A tryptophan, the only one in the sequence, sits in a site formed mostly of β-strands on the target, a DUF6916 domain-containing protein from Pseudoalteromonas. The binder is an antibody Fv.

Target sequence: MEKYTFENLKSIEGQPLEIKSPDYQASLQISEVTYSPTNNEHWEGYIVYLKNTDTSNVPEQGNYMVSHPELGSVELFMCPNSPSEIEIIFSRKKVLNEP

Starting design: VH: QVQLPESGPRLVKPSETLSLTCSVSGEPDDDYIDYWTWIRQHPGKGLEWIGNIFDDGDPDYSPSLKTRLTISIDTSKNQFYLRLNSATAADTAVYYCARLEIDFGHIYNNGDNRMVWGQGTTVTVSS VL: DIVMTQSPLSLPVTPGEPASISCRSSQSSSRRNFFIFPDWYLQKPGQSPQLLIYLNSMRASGVPDRFSGSGSGTYFTLKISRVEAEDVGVYYCMQELQGKLTFGQGTKVEIK

Computed backbone of the complex, before any changes:
């Protein structure tokens, strides 16, 4: 589950993520992977932006099972910015002296 | 089930140090990193965040209290501590310890265990 | 620094009627800002606060479906579709950002 790192997500930018919940299922293309403005020496923050081409079917914010063949499956919090743009926000405390 | 009893409640004289201990039990071993948090509530007032500490001993303090405040942790005893120097009557409050879970490797996937509160302990600062 | 401002601060209610509490953040969540959607807590008389809603709209376990959270940007709302006598107490919104917590002032809900 630690495979959803910035580096791994950046390497599959442009590929789809499979998104699933009881009420929602979609394959959404990664349009951008970028560091958050709040990324700093103590906090690693990054955002995955997803393109939603079916703007009549916009997911509500919430937890979704997110899957990719190379990264596996993990439950992530996801929220819409607009009918066409969805984001997954990552925020992690940087652990001092970790390998 | 996590329990977070606070200890050290009492009268504190002005200018002395307010010291509290939070003893933590029932902690599951999971993928989340925990913030250990102090919050206070003055009589008839709202909740005020004081500060927190990660398991690695990395503290964070409210700007209004930062110059008087020390938060520390002893993981071998499963305890974390609040020390507030130079107490005044304005520090009279109910003090809560709490655990805030953060998603290590995931964001905000902690559900019901997002924040767990202790029962609170009243500290009175008066002469 | 984030300030969370609640409205109203006092809310007398009649059981069976709806109630609504708002919370305004001094900073907006946006596609390029890293803001976490607020939590909502209820502190019943003589008790510690308890979690009702996390991440703006997610109900904690055991919280009745008459409670709902919504909103975006700087403006967030907690709604109670039909108030019950057990719902009295002080409601707080709270935002966590990188471990730092900011509480609203509280809204006292009481039976009139």

All structures and binding changes are computed predictions, not measurements. Numbering runs sequentially along each chain. Binder residues are marked heavy or light, and unmarked residues belong to the target. The parent is the best design so far.

The first mutant changes heavy I to A at positions 102 and 107, light N to E at position 33 and light F to R at position 35. The starting design has no reliable pose, so the old contacts are unknown. The mutant ranks better and becomes the parent. Light R35, in CDR-L1, forms a salt bridge with E87, hydrogen-bonds to N81 and lies against C79 and I89. Heavy A107 meets L76, while the other two residues make little contact. Arginine plausibly suits this acidic spot beside nonpolar residues, although its effect is not isolated.

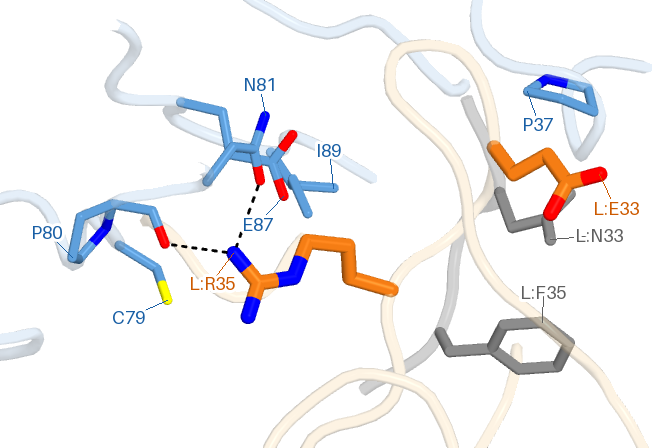
Light F to R at position 35 and N to E at position 33 near P37, N81 and E87, with old side chains gray, new ones orange and target residues blue. The close-ups each come from a single predicted structure, whose polar contacts are dashed; the text counts only contacts that most of the models share.

Next come heavy D to G at position 103, which grazes S91 and R92, and light S to N at position 57, which hydrogen-bonds to Q61. Predicted binding is stronger, and both replacements are kept. Light N57 bonds to both the side chain and the backbone of Q61, perhaps because its amide reaches farther than a hydroxyl. Heavy G103 stays peripheral but may let CDR-H3 relax, as the heavy Y108 backbone gains a bond to N63.

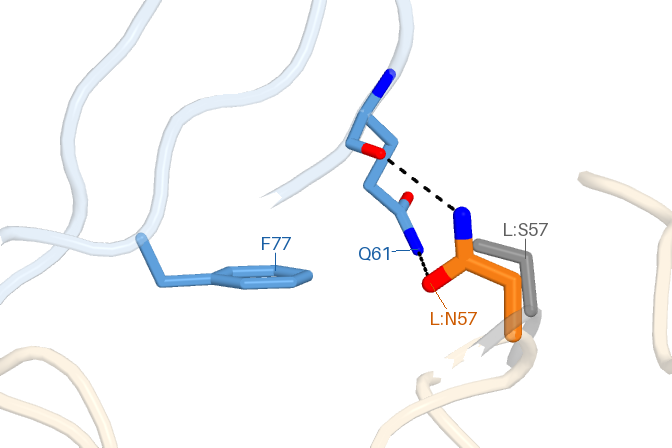
Light S to N at position 57, with Q61 and F77.

Heavy I to F at position 33, which skims K93 and V95, is combined with light F to L at position 37 and light N to F at position 57. Light F37 covers Q61, F77, C79 and I89, and light N57 bonds to Q61. The mutant ranks far worse and cannot be placed reliably. Likely causes are leucine's smaller surface and a phenyl ring's inability to replace the amide's hydrogen bonds.

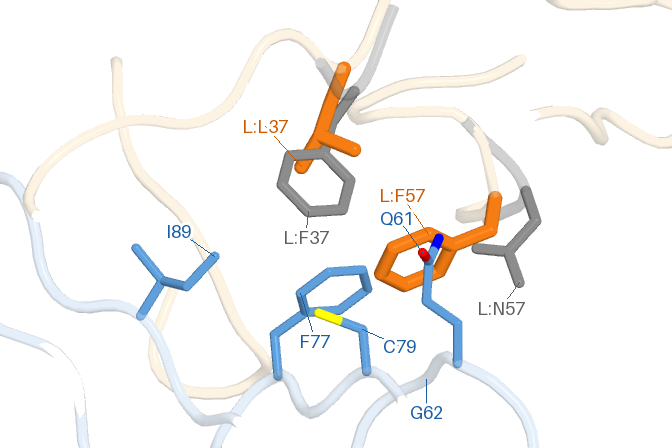
Light F to L at position 37 and N to F at position 57, laid onto the parent's pose near Q61, F77 and I89.

Another mutant changes heavy A to P at position 107, light R to E at position 35, light L to I at position 55 and light G to P at position 99. In the parent, these respectively pair with the E75 backbone, bridge to E87, contact Q61 and F77, and brush W43. It is strongly disfavored by the calculation, and no dependable pose emerges. Glutamate may repel E87, and proline lacks the amide hydrogen used in backbone pairing.

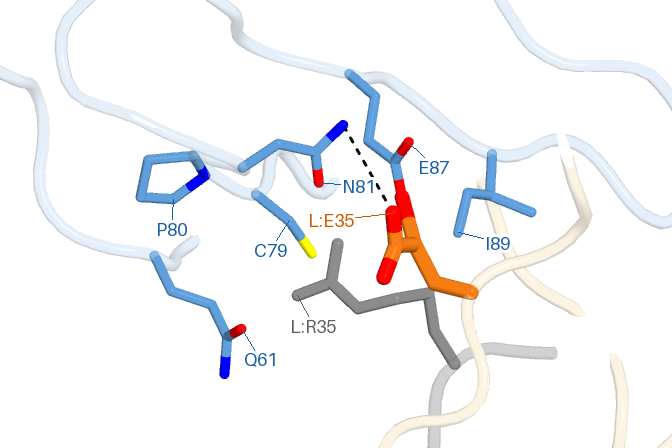
Light R to E at position 35, with C79, N81 and E87.

Heavy F to Q at position 54, which rests on K93, accompanies heavy G to N at position 105, which grazes L76 and I89 through S91. The mutant also has light Q to A at position 98, where glutamine contacts W43 and bonds to the T38 backbone. Predicted binding is weaker. Heavy Q54 and light A98 hold no lasting contact, and heavy N105 only brushes F77. New bonds to K93 from other heavy residues apparently fail to offset the losses.

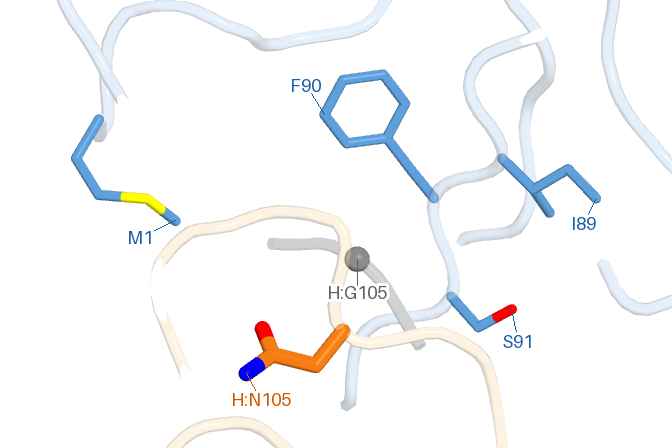
Heavy G to N at position 105, with I89, F90 and S91.

Heavy F to Q at position 54, beside K93, recurs with heavy F to W at position 104, heavy G to V at the loosely engaged position 105 and light M to T at position 58. Heavy F104 lies on F77 and I89 and pairs with the S91 backbone, while light M58 touches F77. This mutant is expected to be a much weaker binder. Without a trustworthy pose, contacts cannot explain why.

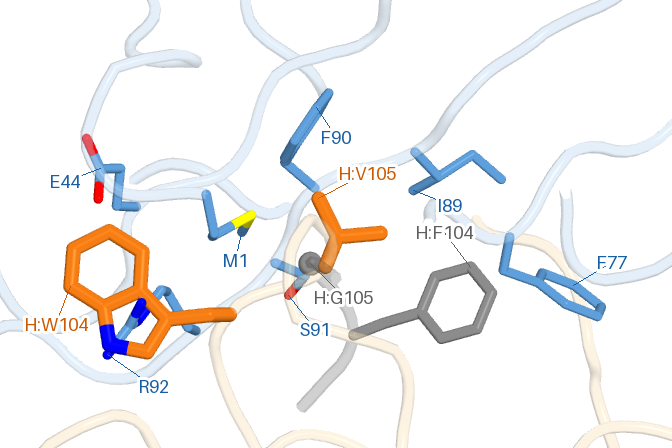
Heavy F to W at position 104 and G to V at position 105, laid onto the parent's pose near F77, I89 and S91.

A heavy-chain mutant carries I to K at position 33, F to D at position 54 and F to L at position 104. The first two old residues adjoin K93, and the third contacts F77, I89 and S91. It ranks worse. Heavy K33 reaches W43, but heavy D54 disengages, heavy L104 makes only glancing contact, and CDR-H3 loses backbone bonds to E75 and N63. A looser loop may be responsible.

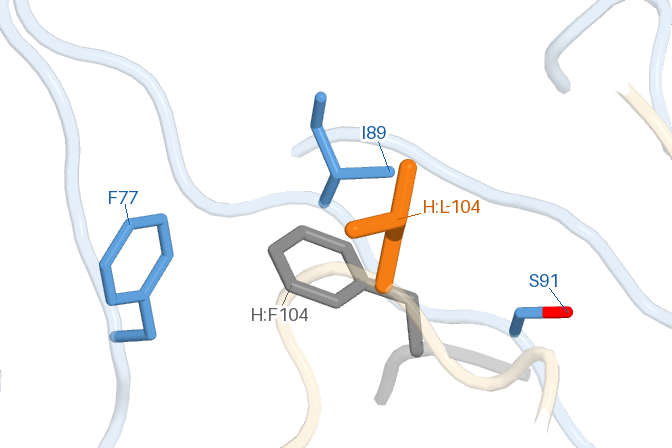
Heavy F to L at position 104, with F77, I89 and S91.

The next replacements are heavy P to T at position 59, which has no stable contact, heavy H to L at position 106, which skims E75 through F77, and light F to L at position 34, which touches P37 and T38. The calculation favors this mutant, and it becomes the parent. Heavy L106 settles on I89, light L34 keeps T38, and heavy T59 stays free. Heavy G105 takes over the S91 backbone bond from heavy F104, which leaves F77 and I89, and heavy A107 pairs with the backbones of those two residues. A nonpolar leucine on I89 may help seat the loop in this new register.

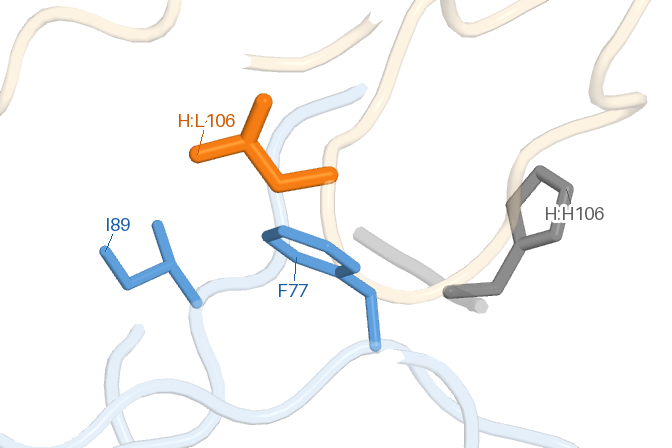
Heavy H to L at position 106 near F77 and I89, with the old binder laid onto the new pose.

Heavy F to Y at position 54, beside K93, and heavy A to T at position 107, paired with F77 and I89, join light F to W at position 37 and light N to D at position 56. Light F37 covers the patch around F77, and light N56 grazes Q61. Predicted binding is far weaker. Both new light residues hydrogen-bond to Q61 and heavy Y54 adds W43, but heavy T107 loses its backbone pairing and light L55 its bond to Q61. Branched threonine may fit poorly so close to the strands.

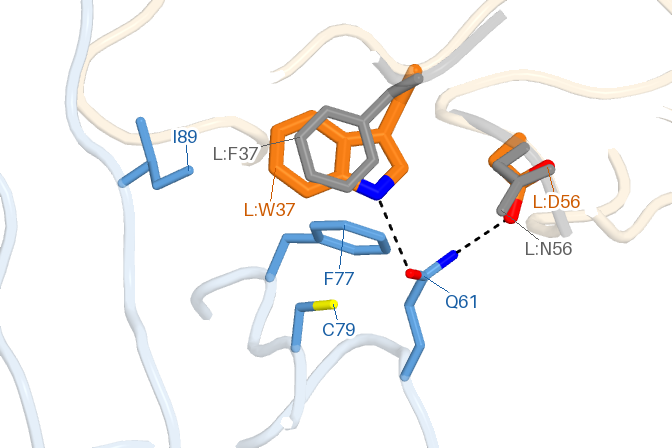
Light F to W at position 37 and N to D at position 56, with Q61, F77 and I89.

Heavy D to S at position 58 alters the salt-bridge partner of K93, and heavy Y to R at position 108 alters a ring lying on E2, V74, L76 and F90. With them come light F to V at position 37, over the F77 patch, and light N to Y at position 57, bonded to Q61. The mutant ranks far worse. It has no reliable pose, probably because several well-matched contacts are disturbed together.

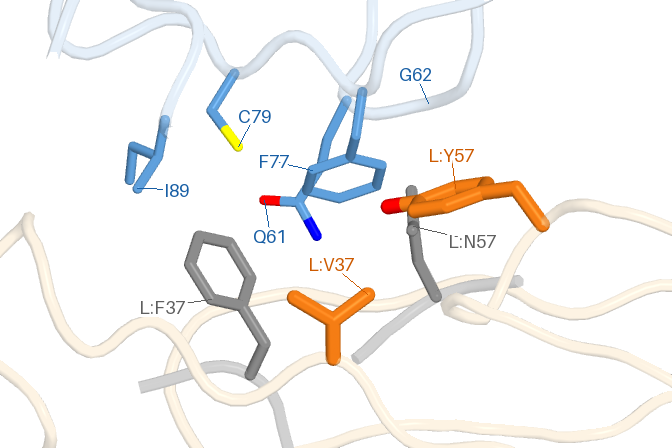
Light F to V at position 37 and N to Y at position 57, with Q61, F77 and C79.

Heavy G to W at position 105, paired with the S91 backbone, is tried with light E to N at position 96, which has no lasting contact. Predicted binding is essentially unchanged, and the parent stays. Heavy W105 keeps the bond and light N96 remains free, though heavy Y35 leaves W43. The large ring is presumably tolerated because the bond uses only main-chain atoms.

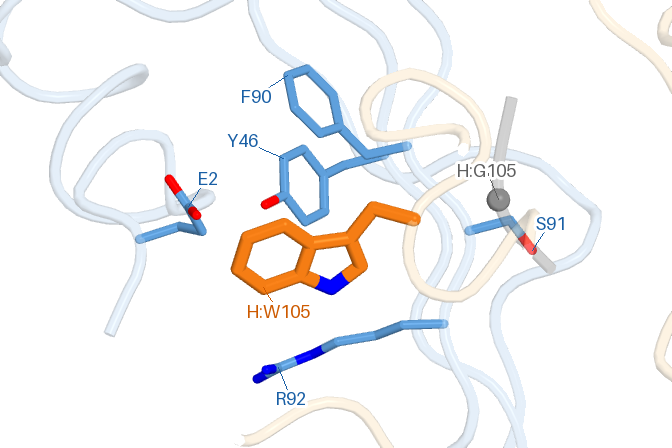
Heavy G to W at position 105, with F90, S91 and R92.

A further mutant has heavy F to Y at position 54, heavy N to R at position 109, light L to D at position 34 and light E to Q at position 96. The first three old residues contact K93, N63 and T38, respectively, and the fourth is free. It is heavily disfavored by the calculation. Heavy Y54 again adds W43 as heavy Y35 loses it, heavy R109 gives up the N63 hydrogen bond, and light D34 only skims T38. CDR-H3 also loses backbone bonds to S91 and F77, which may account for much of the decline.

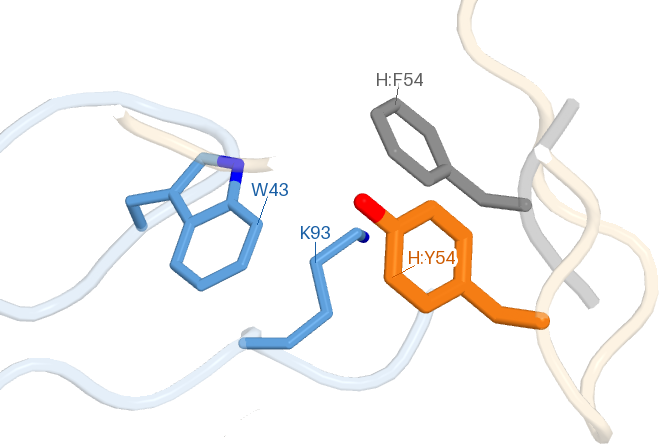
Heavy F to Y at position 54, with W43 and K93.

Heavy L to A at position 106, on I89, and heavy N to H at position 109, bonded to N63, are combined with light R to G at position 35, bridged to E87, and light L to Y at position 55, against Q61 and F77. A much weaker binder is expected. The pose shifts: heavy A106 leaves I89, heavy H109 and light G35 disengage, and the S91 bond reverts to heavy F104, though light Y55 keeps F77. Removing the leucine and arginine side chains plausibly costs two anchors.

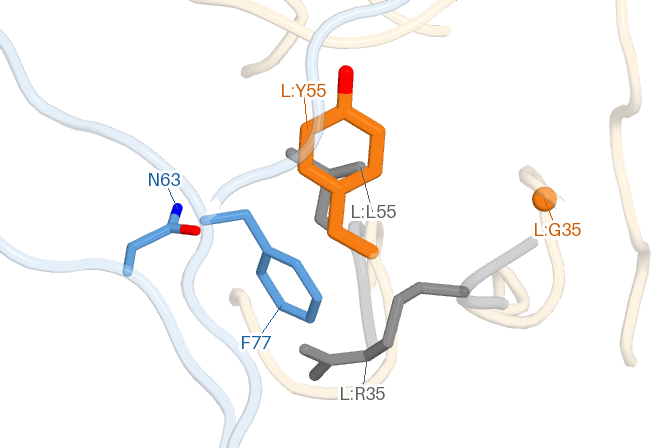
Light R to G at position 35 and L to Y at position 55, with N63 and F77 and the old binder laid onto the new pose.

In the heavy chain, D to N at position 31, which has no stable contact, accompanies G to W at position 105, paired with S91, and Y to E at position 108, on the patch around L76 and F90. The mutant ranks worse. Heavy W105 spreads over much of that patch and heavy N31 brushes M1, but heavy E108 detaches and heavy L106 leaves I89. Since the tryptophan is tolerated earlier, the likelier fault is a charge facing a largely nonpolar surface.

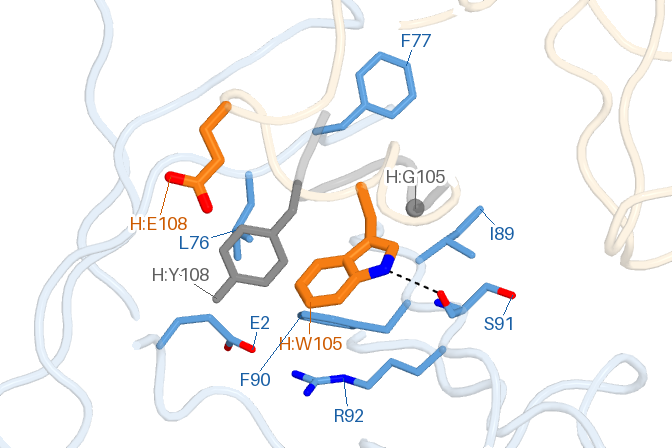
Heavy G to W at position 105 and Y to E at position 108 near E2, L76 and F90, with the old binder laid onto the new pose.

The same replacements at heavy positions 105 and 108 are then joined by heavy F to L at position 104, which in this parent only grazes S91. Predicted binding is much weaker. Heavy L104 takes the S91 bond and meets F77 and I89, and heavy W105 lies on F90 and R92. Heavy E108 is again detached, and heavy A107 loses its pairing with F77 and I89, suggesting that the loop slips out of register.

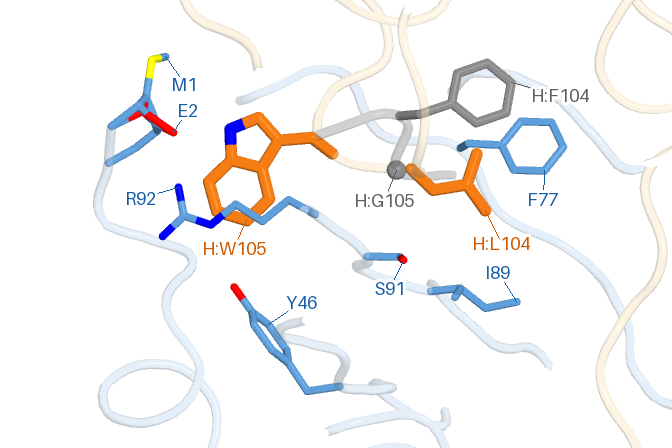
Heavy G to W at position 105 and F to L at position 104, with F77, I89, S91 and R92.

The best design is the eighth mutant, which carries heavy T59, A102, G103, L106 and A107 with light E33, L34, R35 and N57. It ranks far better than the start, and its predicted interface is moderately confident.

Final design: VH: QVQLPESGPRLVKPSETLSLTCSVSGEPDDDYIDYWTWIRQHPGKGLEWIGNIFDDGDTDYSPSLKTRLTISIDTSKNQFYLRLNSATAADTAVYYCARLEAGFGLAYNNGDNRMVWGQGTTVTVSS VL: DIVMTQSPLSLPVTPGEPASISCRSSQSSSRRELRIFPDWYLQKPGQSPQLLIYLNNMRASGVPDRFSGSGSGTYFTLKISRVEAEDVGVYYCMQELQGKLTFGQGTKVEIK

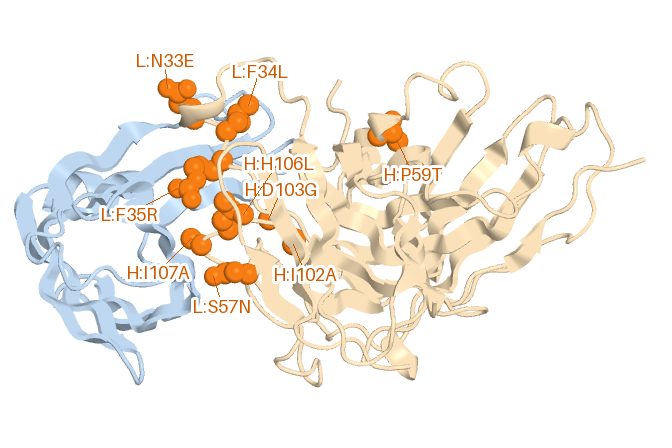
The final complex, with the target pale blue, the binder pale orange and side chains that differ from the start as orange spheres.

The predictions favor a CDR-H3 that pairs with the target's strands, through heavy position 105 to S91 and a small heavy A107 to F77 and I89. Around that pairing they favor a nonpolar heavy L106 on I89, an aromatic heavy Y108 on V74, L76 and F90, and an amide at heavy position 109 for N63. In the light chain, they prefer a positive side chain at position 35 for E87, a phenyl ring at position 37 over F77, C79 and I89, and an amide at position 57 for Q61. Heavy F54 and heavy D58 hold K93, while heavy Y35 and light Q98 contact W43.

Because every mutant combines replacements, these preferences are inferences. The disfavored combinations include those that put acid at light position 35 or heavy position 108, proline or threonine at heavy position 107, or another side chain in place of light F37 or heavy F54. Extra contacts bring no predicted gain where the backbone pairing of this CDR-H3 is lost.